Side-chain chemistry of a minibinder against an Htaa domain

The site on this Htaa domain-containing protein from Actinomycetes posed a mixed chemical problem: tyrosines and aliphatic side chains that favor burial lay among charged residues, serines and histidines that need water or a polar partner. A 90-residue minibinder had to accommodate both kinds. All structures and outcomes here were predicted by computation, and none was measured in an experiment.

Target sequence: MSRQPGALRWAVKQSFVRYVRVLAAGTCETSGGAELHPGEVIEFPLLAAARAGGRWELNFAGGVRFIAHHGALDVTLSGLRLDLGPDGGSISIAVGDNRLTIASLPPSEPEERDRSLRWQALLPSLTEAGVEVFGSVYAAGIELAPLDAAVPIDS

Starting binder: SLEELAEELADEIKENPDNALAIAERYAKEYGVRIELLDKDDNVYTFKSEDLRDDADDDLDASARAVPLGDGDDDDSEIYIAVFEDRRDR

Here is the predicted structure of the unmutated complex.
């Protein structure tokens, strides 16, 4: 059984992905090593992981871009970073030279399995900054798709 | 603004989702806009004012909202609405 490299697996919000692809004659395009899998799950390769003081910072490569309504709706998620800890966490993205926290994450601890640290089914909640990233389609506080993250621990 | 109109439409549909199509039709007529609606079963509905040109689809400005049909626990139970206006109007 081959060992998987580290990754973030996340559908973002499955109904949104369907809306873009079905109604809006739009596109969902991955880049920079991100891959779209069945179930609208997007896999972002792990770029780096750091641990400090019981918290993890996970950075992922690649991005996804949703375009609908001939460009009037244009959503890009790239430079994804998870900040994870026992008192809560966040998802952030890169926007130019800035970083925006687009969702909060619940308290978590990883489980060690198959020589990897794993976070499973973390439920993000959209932040106020995330509302505008999604073109104001959703209100702050709505639940996004659960995500999974894995970090190899071969030493 | 188109953003405010989309928000008002979404709010009214949320209050009375069984009448979503009638509400969308009224908004399109009253405000002279095109509205597209996607229901939870992937049915697409289009409503537009008689004053809106049919050939302006590629230049429309748009604002969209998701309308949850419950407590927000089921992300497959949403209506999506998009409100469009002609960006080429001068």
């Amino acid at each position: 059984m081959s060992r998987q490299p580290g990754a973030l697996r996340w559908a973002v919000k499955q109904s949104f992905v369907r809306y873009v692809r079905v109604l809006a004659a739009g596109t969902c395009e991955t880049s920079g090593g991100a891959e779209l899998h069945p179930g609208e799950v997007i896999e972002f390769p792990l770029l780096a992981a750091a641990r400090a003081g019981g918290r993890w910072e996970l950075n992922f490569a690649g991005g996804v871009r949703f375009i609908a309504h001939h460009g009037a709706l244009d959503v890009t998620l790239s430079g994804l970073r998870l900040d994870l800890g026992p008192d809560g966490g966040s998802i952030s993205i890169a926007v130019g030279d800035n970083r925006l926290t687009i969702a909060s994450l619940p308290p978590s601890e990883p489980e060690e399995r198959d020589r990897s640290l794993r976070w499973q089914a973390l439920l993000p909640s959209l932040t106020e900054a995330g509302v505008e990233v999604f073109g104001s389609v959703y209100a702050a506080g709505i639940e996004l798709a659960p995500l999974d993250a894995a970090v190899p621990i071969d030493s | 603004s188109l953003e405010e109109l989309a928000e008002e439409l979404a709010d009214e549909i949320k209050e009375n989702p069984d009448n979503a199509l009638a509400i969308a039709e009224r908004y399109a007529k009253e405000y002279g806009v095109r509205i597209e609606l996607l229901d939870k079963d992937d049915n697409v509905y289009t409503f537009k004012s008689e004053d809106l040109r049919d050939d302006a689809d590629d230049d429309l400005d748009a604002s969209a909202r998701a309308v949850p049909l419950g407590d927000g626990d089921d992300d497959d139970s949403e209506i999506y609405i998009a409100v469009f206006e002609d960006r080429r109007d001068r």

The first step made the binder substitutions R65E and D86T. R65, on strand 3, lay against target S136 and hydrogen-bonded to its backbone, while D86, on strand 4, had no lasting contact. Predicted binding was far weaker, and no reliable complex emerged. Glutamate cannot donate a hydrogen bond as arginine does, a plausible cause, although the two changes were not separated.

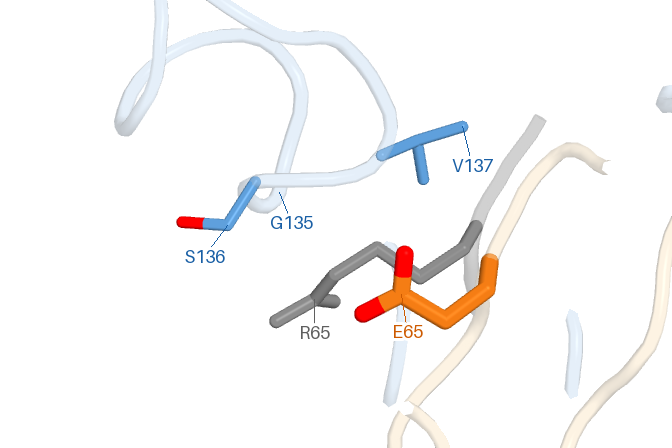
Binder R65E beside target G135, S136 and V137, with the old side chain gray, the new one orange and the target blue. In every panel, a dashed line is a polar contact in that particular model; the discussion ignores those that don't recur across predictions.

Again from the starting design, E78D was paired with F84D on strand 4. E78 formed a salt bridge with target K13 and a hydrogen bond with S15, and F84 rested on target H69. The pair greatly weakened predicted binding and left the binder's placement uncertain. The shorter acid may have fallen short of its partners, or the lost ring may have mattered.

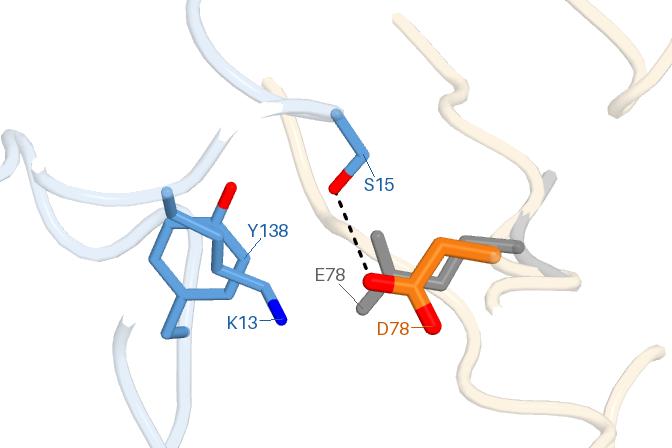
Binder E78D with target K13, S15 and Y138.

R65V alone replaced the arginine that bonded to the backbone of target S136. Predicted binding was weaker. The valine only grazed target V137, suggesting that its preference for strands did not make up for arginine's reach and hydrogen bond.

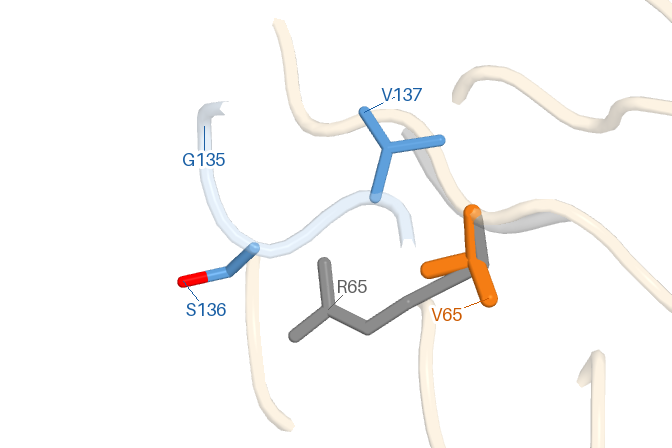
Binder R65V with target G135, S136 and V137.

The next step combined D58H, A62H, D75E and E78F. In the binder's loops, D58 brushed target H70 and D75 brushed target K13, Q14 and S15. A62, on strand 3, sat against target H69, and E78 held target K13 and S15. Binding was predicted to be much weaker, with no dependable bound arrangement. Crowding at binder position 62 and lost polar bonds at 78 were both possible causes.

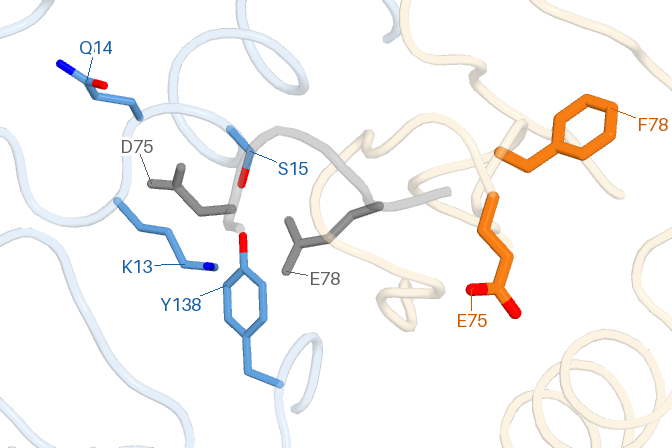
Binder E78F and D75E, overlaid on the earlier pose, with target K13, Q14, S15 and Y138.

Y80Q changed a strand 4 tyrosine that nestled among target S15, Y19, V137 and Y138, hydrogen-bonding to S15, Y138 and the F16 backbone. Predicted binding fell sharply, and the complex could not be placed reliably. Glutamine can still form hydrogen bonds, so the missing aromatic surface was the likelier problem.

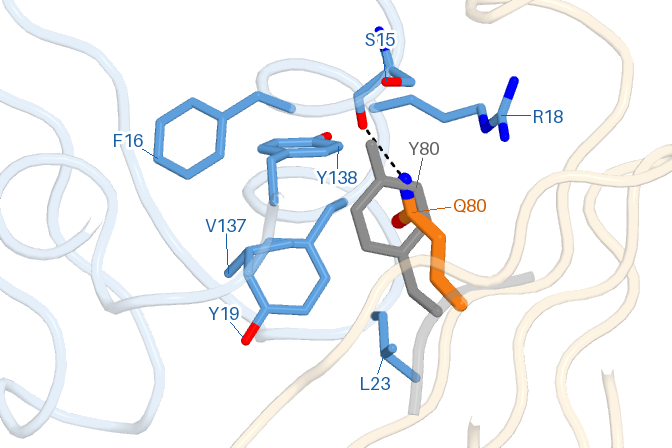
Binder Y80Q with target S15, F16, Y19, V137 and Y138.

Still on the starting design, A64V altered a strand 3 alanine in faint contact with target Y19, G135, S136 and V137. Predicted binding became stronger, making this the best design so far. The valine packed against target Y19 and V137, its extra methyl groups probably filling hydrophobic space that alanine had left open.

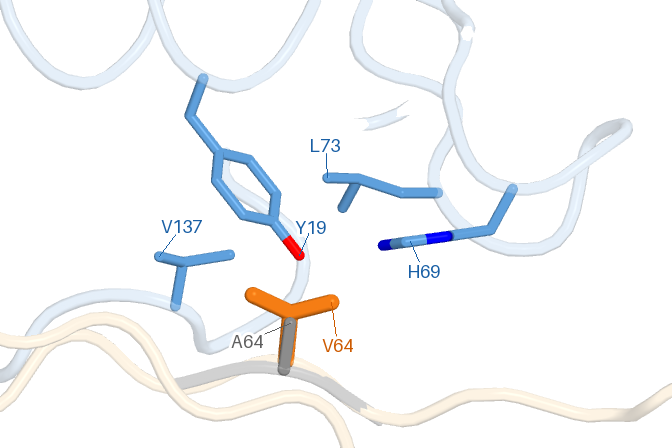
Binder A64V with target Y19, H69, L73 and V137.

With V64 retained, D75E lengthened a loop residue that had no consistent target contact in this design. Predicted binding was essentially unchanged, and the substitution was set aside. The glutamate found no steady partner either.

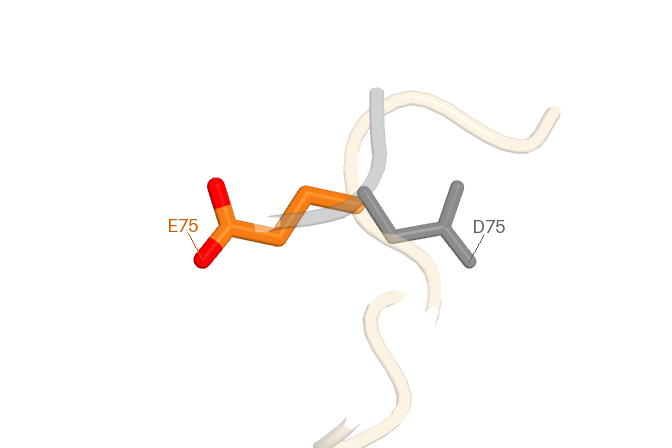
Binder D75E, with no target residue near enough to draw.

E78I replaced the glutamate bonded to target K13 and S15. The result was far weaker predicted binding, without a trustworthy model of the complex. A branched hydrocarbon presumably offered nothing to the lysine's charge or the serine's hydroxyl.

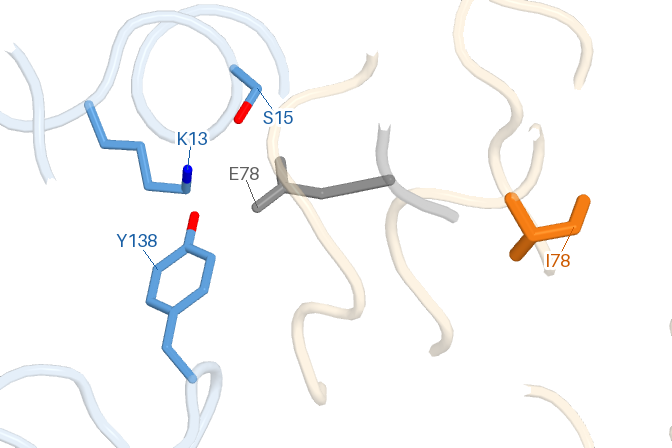
Binder E78I, overlaid on the earlier pose, with target K13, S15 and Y138.

L38F, D58K, D75E and Y80F came together. L38, on strand 1, lay on target Y19 and L23, D58 skimmed target H70, D75 was unengaged, and Y80 occupied its pocket between target S15, Y19, V137 and Y138. Predicted binding strengthened, and all four were carried forward. F38 covered the same residues as leucine, perhaps more fully, and K58 remained marginal. E75 now hydrogen-bonded to the backbone of target Q14 and S15, while F80 kept the tyrosine's packing without its hydrogen bonds. Binder E78 lost its salt bridge to target K13. No single substitution could be credited, but the tyrosine hydroxyl appeared dispensable here.

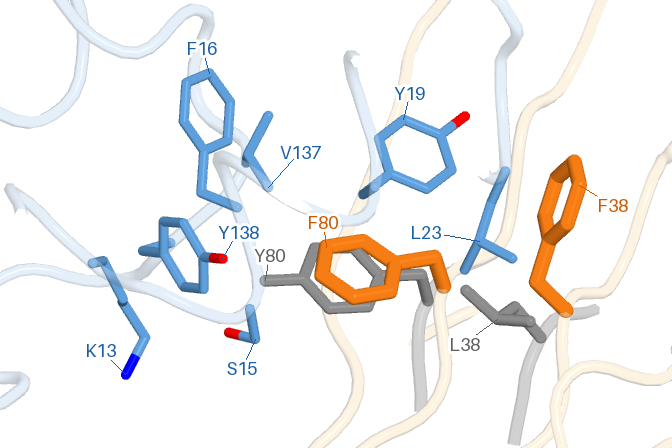
Binder Y80F and L38F with target S15, Y19, L23, V137 and Y138.

A62E and E78T changed the alanine against target H69 and the glutamate still bonded to target S15. Predicted binding was much weaker. E62 touched target H69 and A72, and T78 made no lasting contact. Binder E75 gained a salt bridge to target K13, but binder D73 came close to the like-charged target E143. That repulsion, the lost hydrogen bond or the larger residue at 62 could have been responsible.

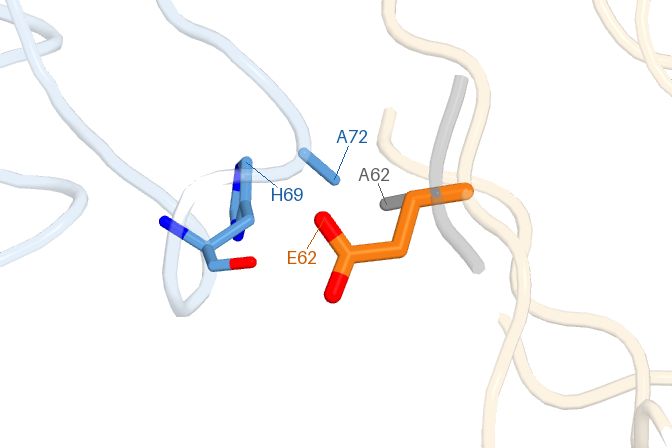
Binder A62E with target H69 and A72.

D57E extended a loop aspartate that leaned on target H70. It made little difference to predicted binding and was not kept. The glutamate only grazed the histidine, suggesting that this contact contributed little.

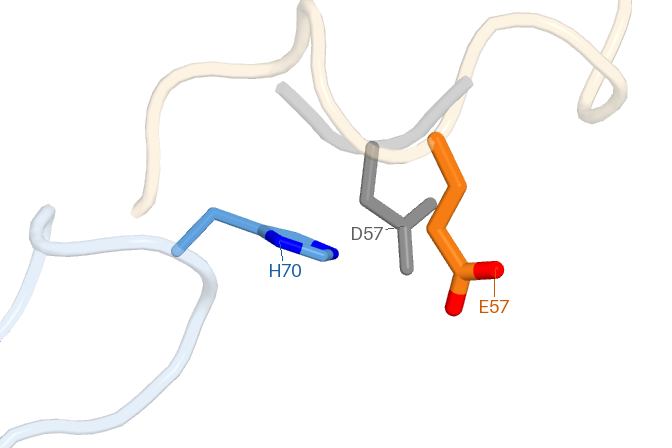
Binder D57E with target H70.

E78S shortened the side chain that hydrogen-bonded to target S15. Predicted binding held about level, so E78 stayed. The serine scarcely reached S15, and binder D57, A62 and F80 lost their packing with target H70, H69 and V137, respectively. However, binder D76 gained a salt bridge to target K13 and hydrogen bonds to the Q14 and S15 backbone, which may have compensated.

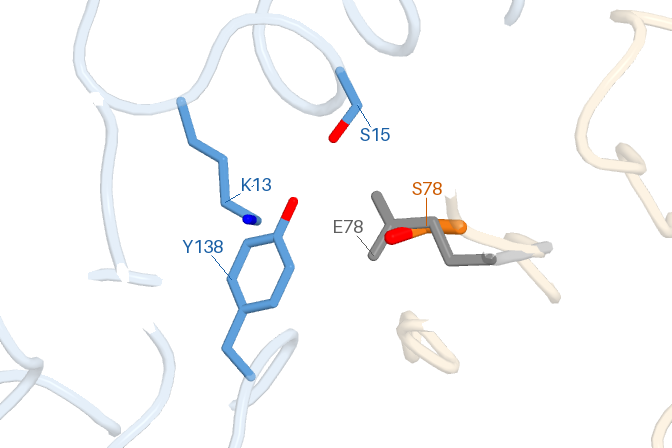
Binder E78S with target K13, S15 and Y138.

E36Q and D55V followed. E36, on strand 1, lightly touched target H69, and the loop residue D55 had no regular partner. Stronger predicted binding made this the best design so far. Neither new residue held a target contact, although binder K58 replaced D57 against target H70. The contacts did not clearly explain the gain.

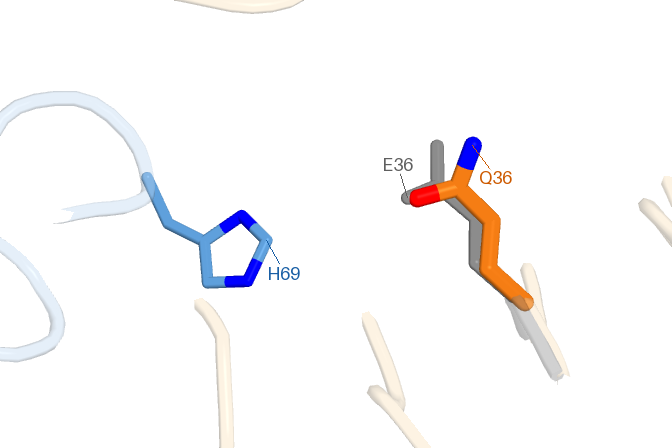
Binder E36Q with target H69.

D73N and E78Y changed an unengaged loop aspartate and the glutamate bonded to target S15. Binding was predicted to be stronger, and both were retained. Y78 hydrogen-bonded to target K13 and lay against K13, S15 and Y138, while N73 met target E143. Nearby, binder G72 formed a backbone-to-backbone hydrogen bond with target E143, and binder D74 gained a salt bridge to target K13 and a bond to the Q14 backbone. Binder F80 lost its packing with target V137 and Y138. Removing a negative charge may have let the loop approach E143, and tyrosine offered both a ring and a polar tip, but their contributions were not isolated.

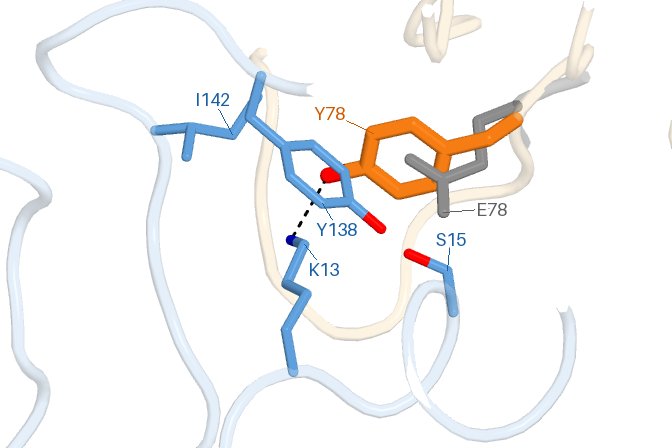
Binder E78Y with target K13, S15, Y138 and I142.

F80E put an acid in place of the ring resting on target S15 and Y19. Predicted binding weakened greatly, and no convincing complex remained. As with glutamine, losing aromatic packing was the likely cause, perhaps compounded by the cost of burying a charge.

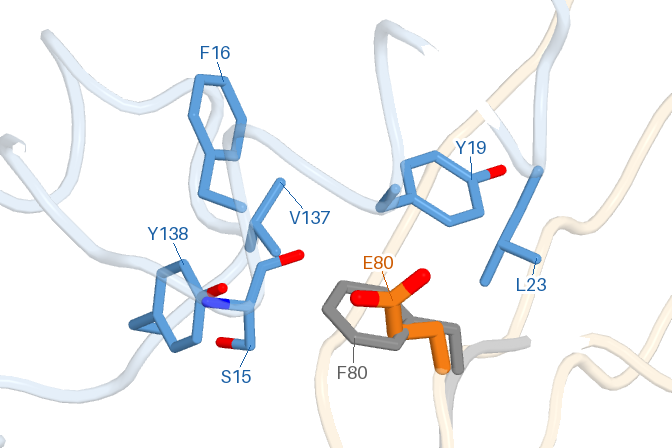
Binder F80E, overlaid on the earlier pose, with target S15, Y19, V137 and Y138.

A82D and F84M were made on strand 4, where A82 just reached target Y19 and H69, and F84 lay on H69. Predicted binding stayed much the same, and neither was adopted. D82 packed against and hydrogen-bonded to both target residues, whereas M84 kept only a glancing contact with H69. A gain and a loss may have cancelled.

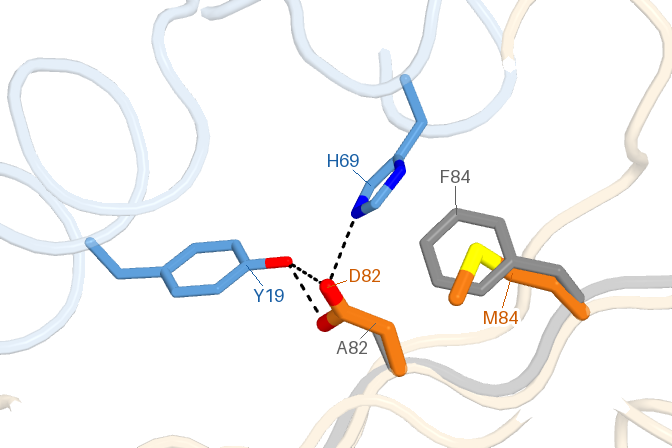
Binder A82D and F84M with target Y19 and H69.

The best design overall carried E36Q, L38F, D55V, D58K, A64V, D73N, D75E, E78Y and Y80F. Its predicted binding was far stronger than that of the starting design, and its interface was modelled with confidence.

Final binder: SLEELAEELADEIKENPDNALAIAERYAKEYGVRIQLFDKDDNVYTFKSEDLRDVADKDLDASVRAVPLGDGNDEDSYIFIAVFEDRRDR

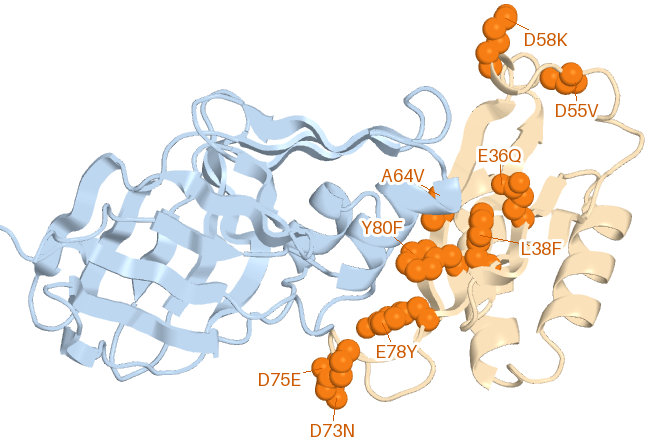
The whole final complex, with the target pale blue, the binder pale orange and side chains that differ from the start as orange spheres.

The predictions favored hydrophobic cover for target Y19, L23 and V137: valine at binder position 64, an aromatic ring at 80 and a large nonpolar residue at 38. Polar anchors surrounded this patch, with binder D42 paired with target R18, binder R65 bonded to the backbone of target S136, and the backbone of binder A66 bonded to that of target V137. Near target K13 and S15, they favored a hydrogen-bonding residue at binder position 78, best seen as tyrosine accompanied by a neutral N73, with binder D74 supplying the salt bridge.

The models disfavored glutamine or glutamate at binder position 80, isoleucine at 78 and loss of the arginine at 65. Less certainly, because the evidence came from combined substitutions, they also argued against enlarging binder A62 beside target H69 and against bringing an acid at binder position 73 close to target E143.